The target is a DUF3791 domain-containing protein from Bacteroides.

Target sequence: MSLINQFNKIENMKAIYNHMKFIIKNDFPEIGVYLYVFQKGKCIADYLQDDSSLCKEVALEEYGVPMDIWQESEDN

Starting antibody Fv, with VH and VL each numbered sequentially: VH: EVQLVQSGAEVKKPGSSVKVSCKASGGTFSRYYISWVRQAPGQGLEWMGGIRGSTGRANYAQKFQGRVTITADESTSTAYMELSSLRSEDTAVYYCARREKSGKEPDIWGQGTLVTVSS VL: NFMLTQPHSVSESPGKTVTISCTRSSGSIGSFLVYWYQQRPGSAPTTVIYRDDERPSGVPDRFSGSIDSSSNSASLTISGLKTEDEADYYCQSMDRSTGALVFGGGTKLTVL

Predicted complex (target, then binder):
């Protein structure tokens, strides 16, 4: 694995908390970064934010998701 | 109470451009995604694109890519949609609608702007 | 890309219940939220349901929204039909892969 791959990290992130799945996806073209919330496989909320850091803040504020449990994800 | 107030009806010739405005009275665009949606006579709703009020970044439906430009002026709480190279099939009512980014408010719609393209 | 398919028209008598379906052609209906708009003749659309099943303030509780994953569809149900409910109804969702908003073709509701 090259050093370039480590610095070009995929921005999609996932967290599982309180029986919900949280996905941060960097949508194209350039409208921003979505936070999607799934419960039992169903999208129950979406939040369009300026960046992934703000998505994590929303997840903390609205759902209590700890900042340190996010993992890199290939999920859509 | 917030209203989206759009500019008045326009009659245009083929090949020209039109720019429609959408002003939020009593509100701002900073927490909103503003969509432009058109409706040809007797037809359904067709999404054209939208813009984020907080960043001024726009996205477009593939069908309109290259012909539509969506902008916003935060100081006047006004969004704009400009459609170029007009054709007769662009005759439609053009709506703006806003969606709150956190999903806590229902969408609201402007009153619509009739654009007639005739030779 | 996907399509949302609605019946072209439905009709029912005052006081009865009607359900308008909105079927997603590919991918799961549950992959994003569904919105419903009412458009009376000559008027702009207004929101009657957002986020699958939430009613804006001022929308009567006889309007309800639901999701059925087995038929891959959303539904708008209007009970206690009134003549003022006569309108076109549109569902809307989003293609999460592109960020594009997708409208259904619309349903004309006639109340007789």
């Amino acid at each position: 694995m090259s050093l370039i791959n480590q610095f070009n990290k995929i921005e999609n992130m996932k967290a599982i908390y309180n029986h919900m799945k949280f996905i941060i996806k960097n949508d194209f073209p350039e409208i921003g970064v979505y936070l999607y919330v799934f419960q039992k496989g169903k999208c129950i909320a979406d939040y369009l934010q300026d960046d992934s850091s703000l998505c994590k803040e929303v997840a903390l504020e609205e759902y209590g998701v700890p900042m340190d449990i996010w993992q890199e994800s290939e999920d859509n | 109470e917030v209203q989206l107030v759009q500019s008045g009806a326009e009659v245009k010739k083929p090949g020209s451009s039109v720019k429609v405005s959408c002003k939020a009275s009593g509100g701002t665009f900073s927490r909103y995604y503003i969509s432009w949606v058109r409706q040809a006579p007797g037809q359904g709703l067709e999404w054209m694109g939208g813009i984020r009020g907080s960043t001024g970044r726009a996205n477009y439906a593939q069908k309109f890519q290259g012909r539509v430009t969506i902008t916003a002026d935060e100081s006047t709480s006004t969004a704009y949609m400009e459609l170029s190279s007009l054709r007769s099939e662009d005759t439609a009512v053009y709506y703006c609608a806003r969606r709150e980014k956190s999903g806590k408010e229902p969408d609201i719609w402007g009153q619509g702007t009739l654009v007639t393209v005739s030779s | 890309n996907f399509m949302l398919t609605q019946p072209h028209s439905v009709s029912e008598s005052p006081g009865k219940t009607v359900t308008i379906s909105c079927t997603r052609s590919s991918g799961s209906i549950g992959s994003f939220l569904v919105y419903w708009y009412q458009q009376r003749p000559g008027s702009a659309p207004t929101t009657v349901i957002y986020r699958d099943d939430e009613r804006p303030s001022g929308v009567p509780d006889r309007f309800s929204g639901s999701i059925d994953s087995s038929s891959n569809s959303a539904s708008l149900t209007i009970s206690g039909l009134k003549t003022e409910d006569e309108a076109d109804y549109y569902c809307q969702s989003m293609d999460r892969s592109t960020g594009a908003l997708v409208f259904g073709g619309g349903t004309k509701l006639t109340v007789l």

All structures and outcomes described here are computed predictions, and no binding has been measured.

## Variant 1: VL R51Y

Relative to the starting design, the VL R51Y variant reduces predicted binding. VL R51, in CDR-L2, forms a hydrogen bond to the backbone of target I44. With tyrosine there, the antibody cannot be placed reliably on the target, so the new contacts are unknown. A rigid ring may be unable to reach the backbone as the long, flexible arginine does. The starting sequence remains the working design.

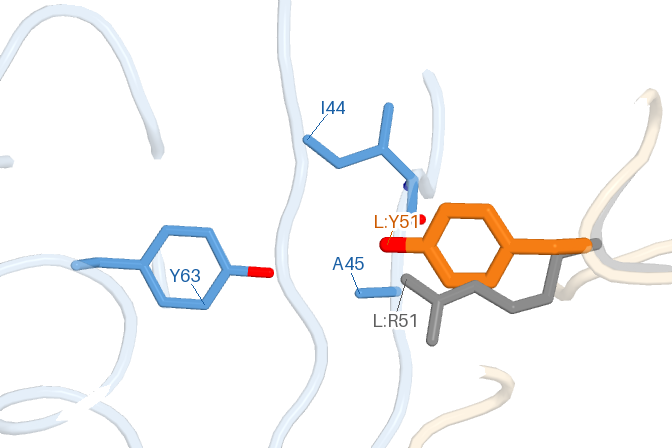
VL R51Y, laid onto the earlier design's pose, with the old side chain in gray, the new one in orange and target I44, A45 and Y63 in blue. Throughout, dashed lines are the polar contacts of just the one model drawn; the text follows the consensus of the predictions, so the two can differ.

## Variant 2: VL L33Y

VL L33Y, when compared with the working design, produces looser predicted binding. The leucine, in CDR-L1, lies against the target strand at C43, I44 and A45. The tyrosine variant has no well-defined binding position, possibly because the larger side chain does not fit against this strand. Leucine stays.

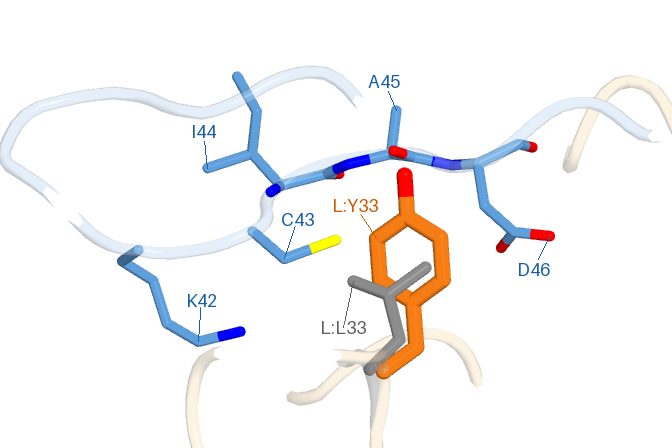
VL L33Y, laid onto the earlier design's pose, beside target K42 through D46.

## Variant 3: VL R96I

The modelled interface after VL R96I is plausibly less stable. VL R96, in CDR-L3, rests against target Y36 and hydrogen-bonds to the backbone of target N76. An isoleucine side chain cannot form that bond, which may account for the loss, although the variant's placement is too uncertain to show its contacts. The mutation is not kept.

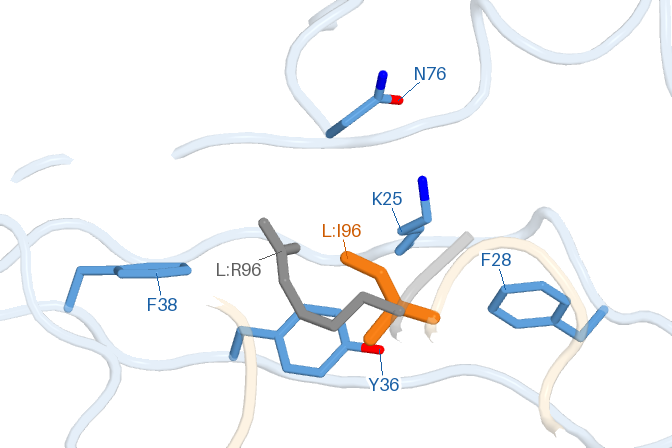
VL R96I with target K25, F28, Y36, F38 and N76.

## Variant 4: VH R52L

The VH R52L variant improves predicted binding relative to the working design. VH R52, in CDR-H2, hydrogen-bonds to the backbone of target I31 and Q49, forms a salt bridge with target D50, and lies against these residues and target L48. Leucine keeps only the contact with L48, but other binder residues become involved. VH Y33 now meets target L48, VH T55 rests against target D50, and VH K101 takes over the salt bridge to D50.

A compact hydrophobic side chain probably suits target L48 while leaving room for the neighbouring residues to settle onto the target. Because VH K101 supplies a replacement charge, giving up the arginine may cost little. VH R52L joins the working design.

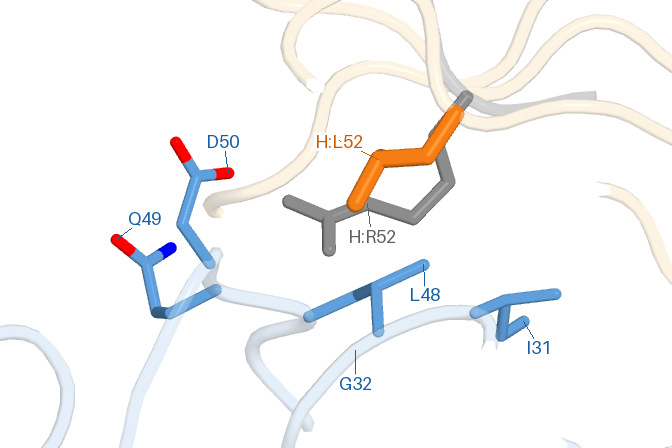
VH R52L with target I31, G32, L48, Q49 and D50.

## Variant 5: VL L33Y on the VH R52L background

Compared with the updated working design, VL L33Y produces far looser predicted binding. VL L33 still covers target C43, I44 and A45, and tyrosine again leaves the complex without a dependable arrangement. The loss on both backgrounds suggests that this strand needs a moderately sized aliphatic partner, whichever residue occupies VH 52. Leucine is retained.

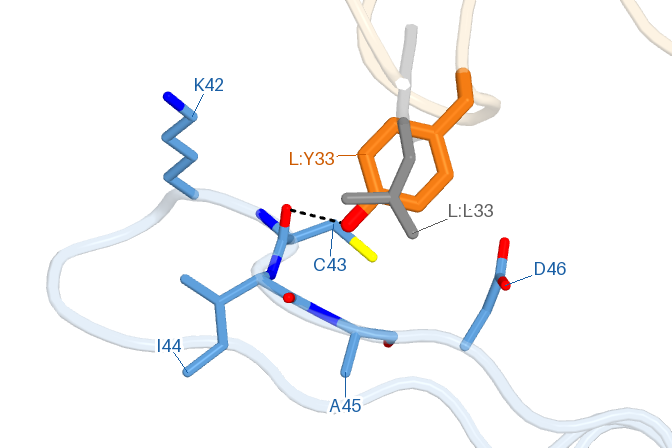
VL L33Y beside target K42, C43, I44, A45 and D46.

## Variant 6: VL R96I on the VH R52L background

After VL R96I, the computed interface is plausibly less stable than that of the working design. Here the arginine sits near the like charge of target K25, in addition to contacting target Y36 and bonding to the backbone of target N76. Isoleucine removes the charge and preserves the Y36 contact, but loses the hydrogen bond. That bond appears to be worth more than any relief from repulsion, and arginine stays.

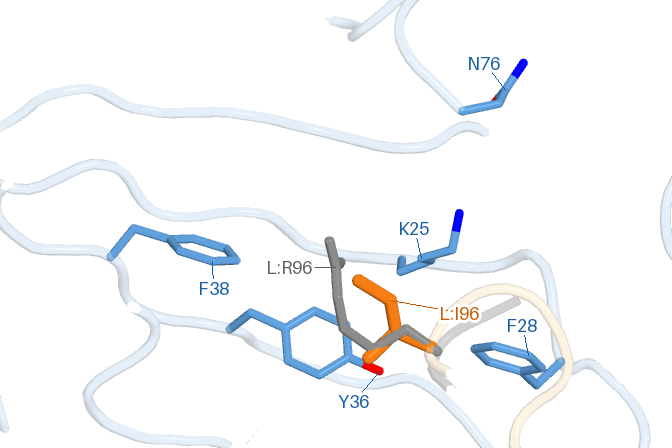
VL R96I near target K25, F28, Y36, F38 and N76.

## Variant 7: VL R96M

Relative to the working design, the VL R96M variant reduces predicted binding. Methionine is unbranched and closer to arginine in length, and it reaches target F38 as well as Y36. Like isoleucine, however, it lacks the hydrogen bond to the backbone of target N76. Together, the two substitutions suggest that nonpolar packing does not make up for the polar tip of arginine. The working design is unchanged.

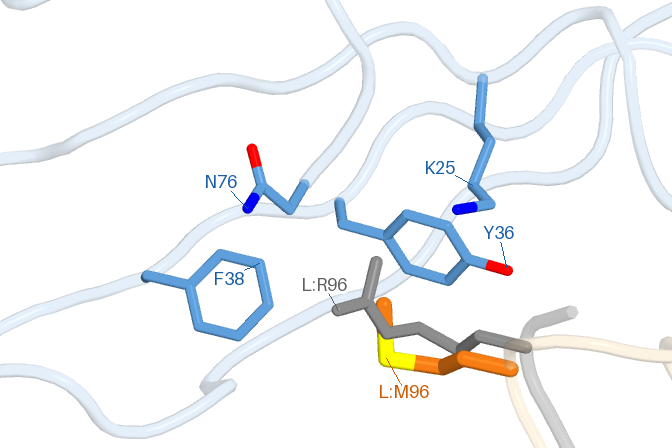
VL R96M with target K25, Y36, F38 and N76.

## Variant 8: VH A58I

VH A58I, when compared with the working design, produces much looser predicted binding. The alanine, in CDR-H2, only grazes target I31, and the isoleucine variant yields no trustworthy model of the complex. So slight a contact does not explain so large a loss. One possibility is that a bulky, branched side chain displaces the adjacent VH R57 and N59, which face the target loop around I31. Alanine is retained.

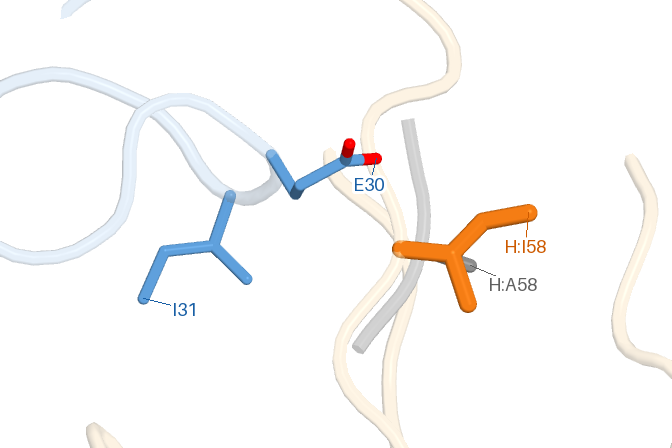
VH A58I beside target E30 and I31.

## Variant 9: VL D52E

The predicted interface after VL D52E is plausibly less stable. VL D52, in CDR-L2, forms a salt bridge with target K42. Glutamate carries the same charge but makes only marginal contact with that lysine, and a new hydrogen bond from VL R51 to target Y47 does not compensate. The extra methylene probably puts the carboxylate out of position, so length seems to matter along with charge. Aspartate stays.

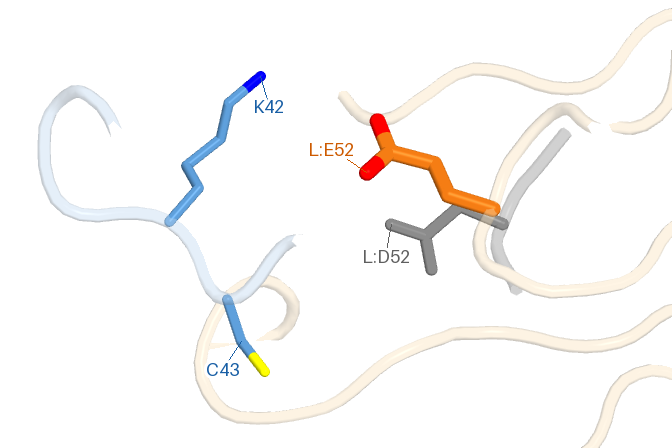
VL D52E with target K42 and C43.

## Variant 10: VL F32A

The VL F32A variant greatly improves predicted binding relative to the working design. The phenylalanine, in CDR-L1, presses against target Y36 and D46, whereas alanine just brushes target C43. The contacts alone do not explain the gain, since packing is lost. The ring may crowd the interface, or it may shield the charged D46 from water without offering a polar partner. VL F32A is carried forward with VH R52L.

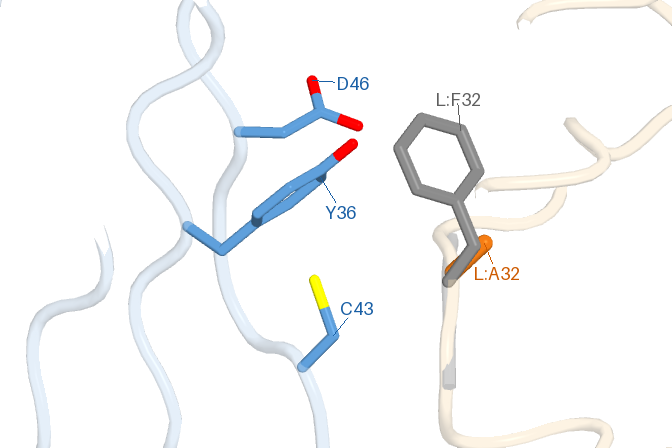
VL F32A with target Y36, C43 and D46.

## Variant 11: VH N59S

Compared with the new working design, VH N59S produces looser predicted binding. Both asparagine and serine at this CDR-H2 position lie against target I31, so the contacts offer no clear cause. The longer asparagine may simply cover this part of the target loop more fully. It remains in the working design.

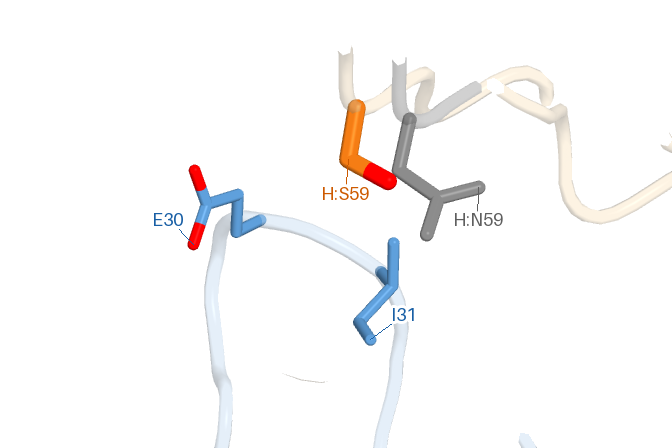
VH N59S beside target E30 and I31.

## Variant 12: VL S97A

After VL S97A, the modelled interface is plausibly as stable as before. The serine, in CDR-L3, makes only glancing contact with target F28, and alanine has no consistent contact with the target. The position appears to lie at the rim of the interface, where the hydroxyl contributes little. The mutation is not carried forward.

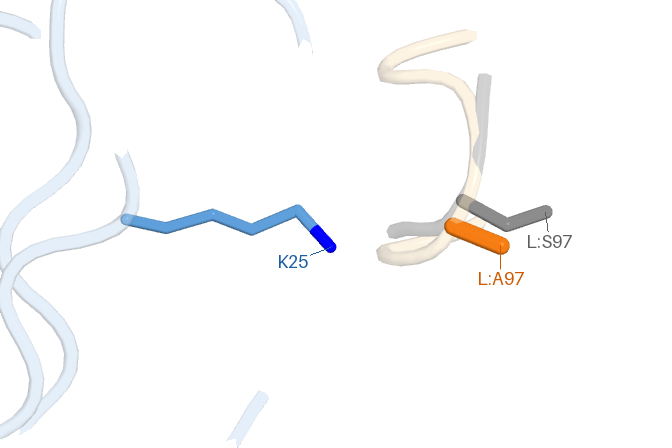
VL S97A near target K25.

## Variant 13: VH S102N

Relative to the working design, the VH S102N variant improves predicted binding. The serine, in CDR-H3, rests against target Y47. Asparagine preserves this contact and adds a hydrogen bond to target Q49 on the same strand. Elsewhere, VH T55 gains a hydrogen bond to the backbone of target I31, and VH K101 shifts its packing from target Q49 to L48.

The amide probably reaches a polar partner that the shorter serine cannot, though the adjustments elsewhere may also contribute. VH S102N joins VH R52L and VL F32A in the working design.

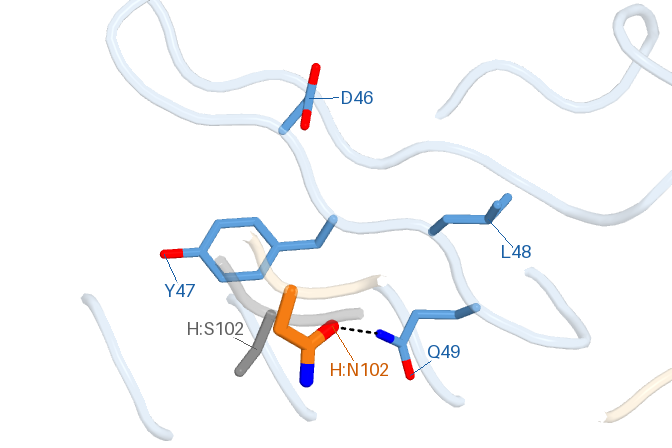
VH S102N with target D46, Y47, L48 and Q49.

## Variant 14: VL G99D

VL G99D, when compared with the working design, produces roughly equivalent predicted binding. The glycine, in CDR-L3, scarcely reaches target P29, while aspartate forms a salt bridge with target K25 and lies against target Y34. These new contacts bring no clear net benefit. Their value may be offset by the cost of stripping water from the charges or of losing the backbone conformations that glycine allows. Glycine stays.

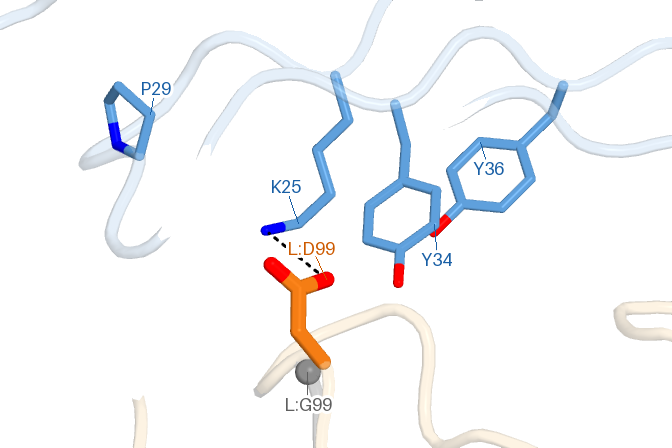
VL G99D with target K25, P29, Y34 and Y36.

## Variant 15: VL G30H

The computed interface after VL G30H is plausibly as stable as before. Both residues at this CDR-L1 position form a backbone-to-backbone hydrogen bond with target C43. Histidine also leans against target K42, but that lysine loses its salt bridge with VL D52 and its contact with the framework residue VL I67. The variant seems to trade one way of holding K42 for another of similar value, and it is not adopted.

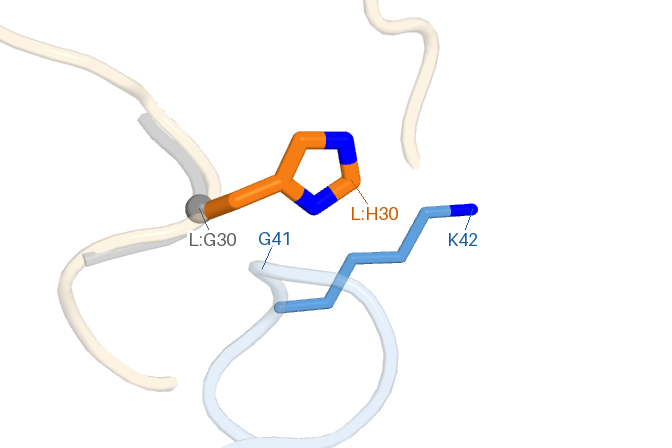
VL G30H beside target G41 and K42.

## The resulting design

The best design in the series carries VH R52L, VH S102N and VL F32A. It is predicted to bind far better than the starting design, and its interface is modelled with confidence.

Final sequence: VH: EVQLVQSGAEVKKPGSSVKVSCKASGGTFSRYYISWVRQAPGQGLEWMGGILGSTGRANYAQKFQGRVTITADESTSTAYMELSSLRSEDTAVYYCARREKNGKEPDIWGQGTLVTVSS VL: NFMLTQPHSVSESPGKTVTISCTRSSGSIGSALVYWYQQRPGSAPTTVIYRDDERPSGVPDRFSGSIDSSSNSASLTISGLKTEDEADYYCQSMDRSTGALVFGGGTKLTVL

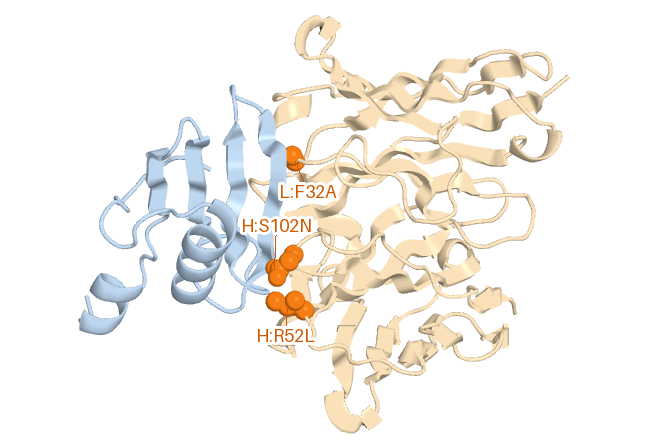
The whole final complex, with the target in pale blue, the binder in pale orange and the side chains that differ from the start as orange spheres.

## What the predictions favor

Around target I31 and the stretch from Y47 to D50, the predictions favor a hydrophobic center with polar residues around it. VH L52 and Y33 cover target I31 and L48, and leucine is preferred to arginine at VH 52. VH K101 pairs with the backbone of target L48 and supplies a positive charge for target D50, which VH S54 and T55 also contact. An amide at VH 102 reaches target Q49. Along the target loop from P29 to I31, VH T55 and R57 provide hydrogen bonds to the backbone, and asparagine is preferred to serine at VH 59.

Along the target strand from K42 to D46, size appears decisive. The favored combination is a small alanine at VL 32, leucine at VL 33 against target C43 to A45, and the short acid VL D52 for target K42, with the backbone of VL G30 bonded to target C43. At the target's aromatic patch of Y34, Y36 and F38, VL M94 and R96 offer long side chains for packing, and the arginine adds a hydrogen bond to the backbone of target N76.

The predictions disfavor aromatic rings of the kinds tested at VL 32, 33 and 51, isoleucine at VH 58, glutamate at VL 52, and nonpolar replacements for VL R96. They are largely indifferent to the mutations tried at VL 30, 97 and 99. Overall, they favor side chains that fit the available space and preserve their neighbours' interactions, since an added contact does not by itself strengthen predicted binding.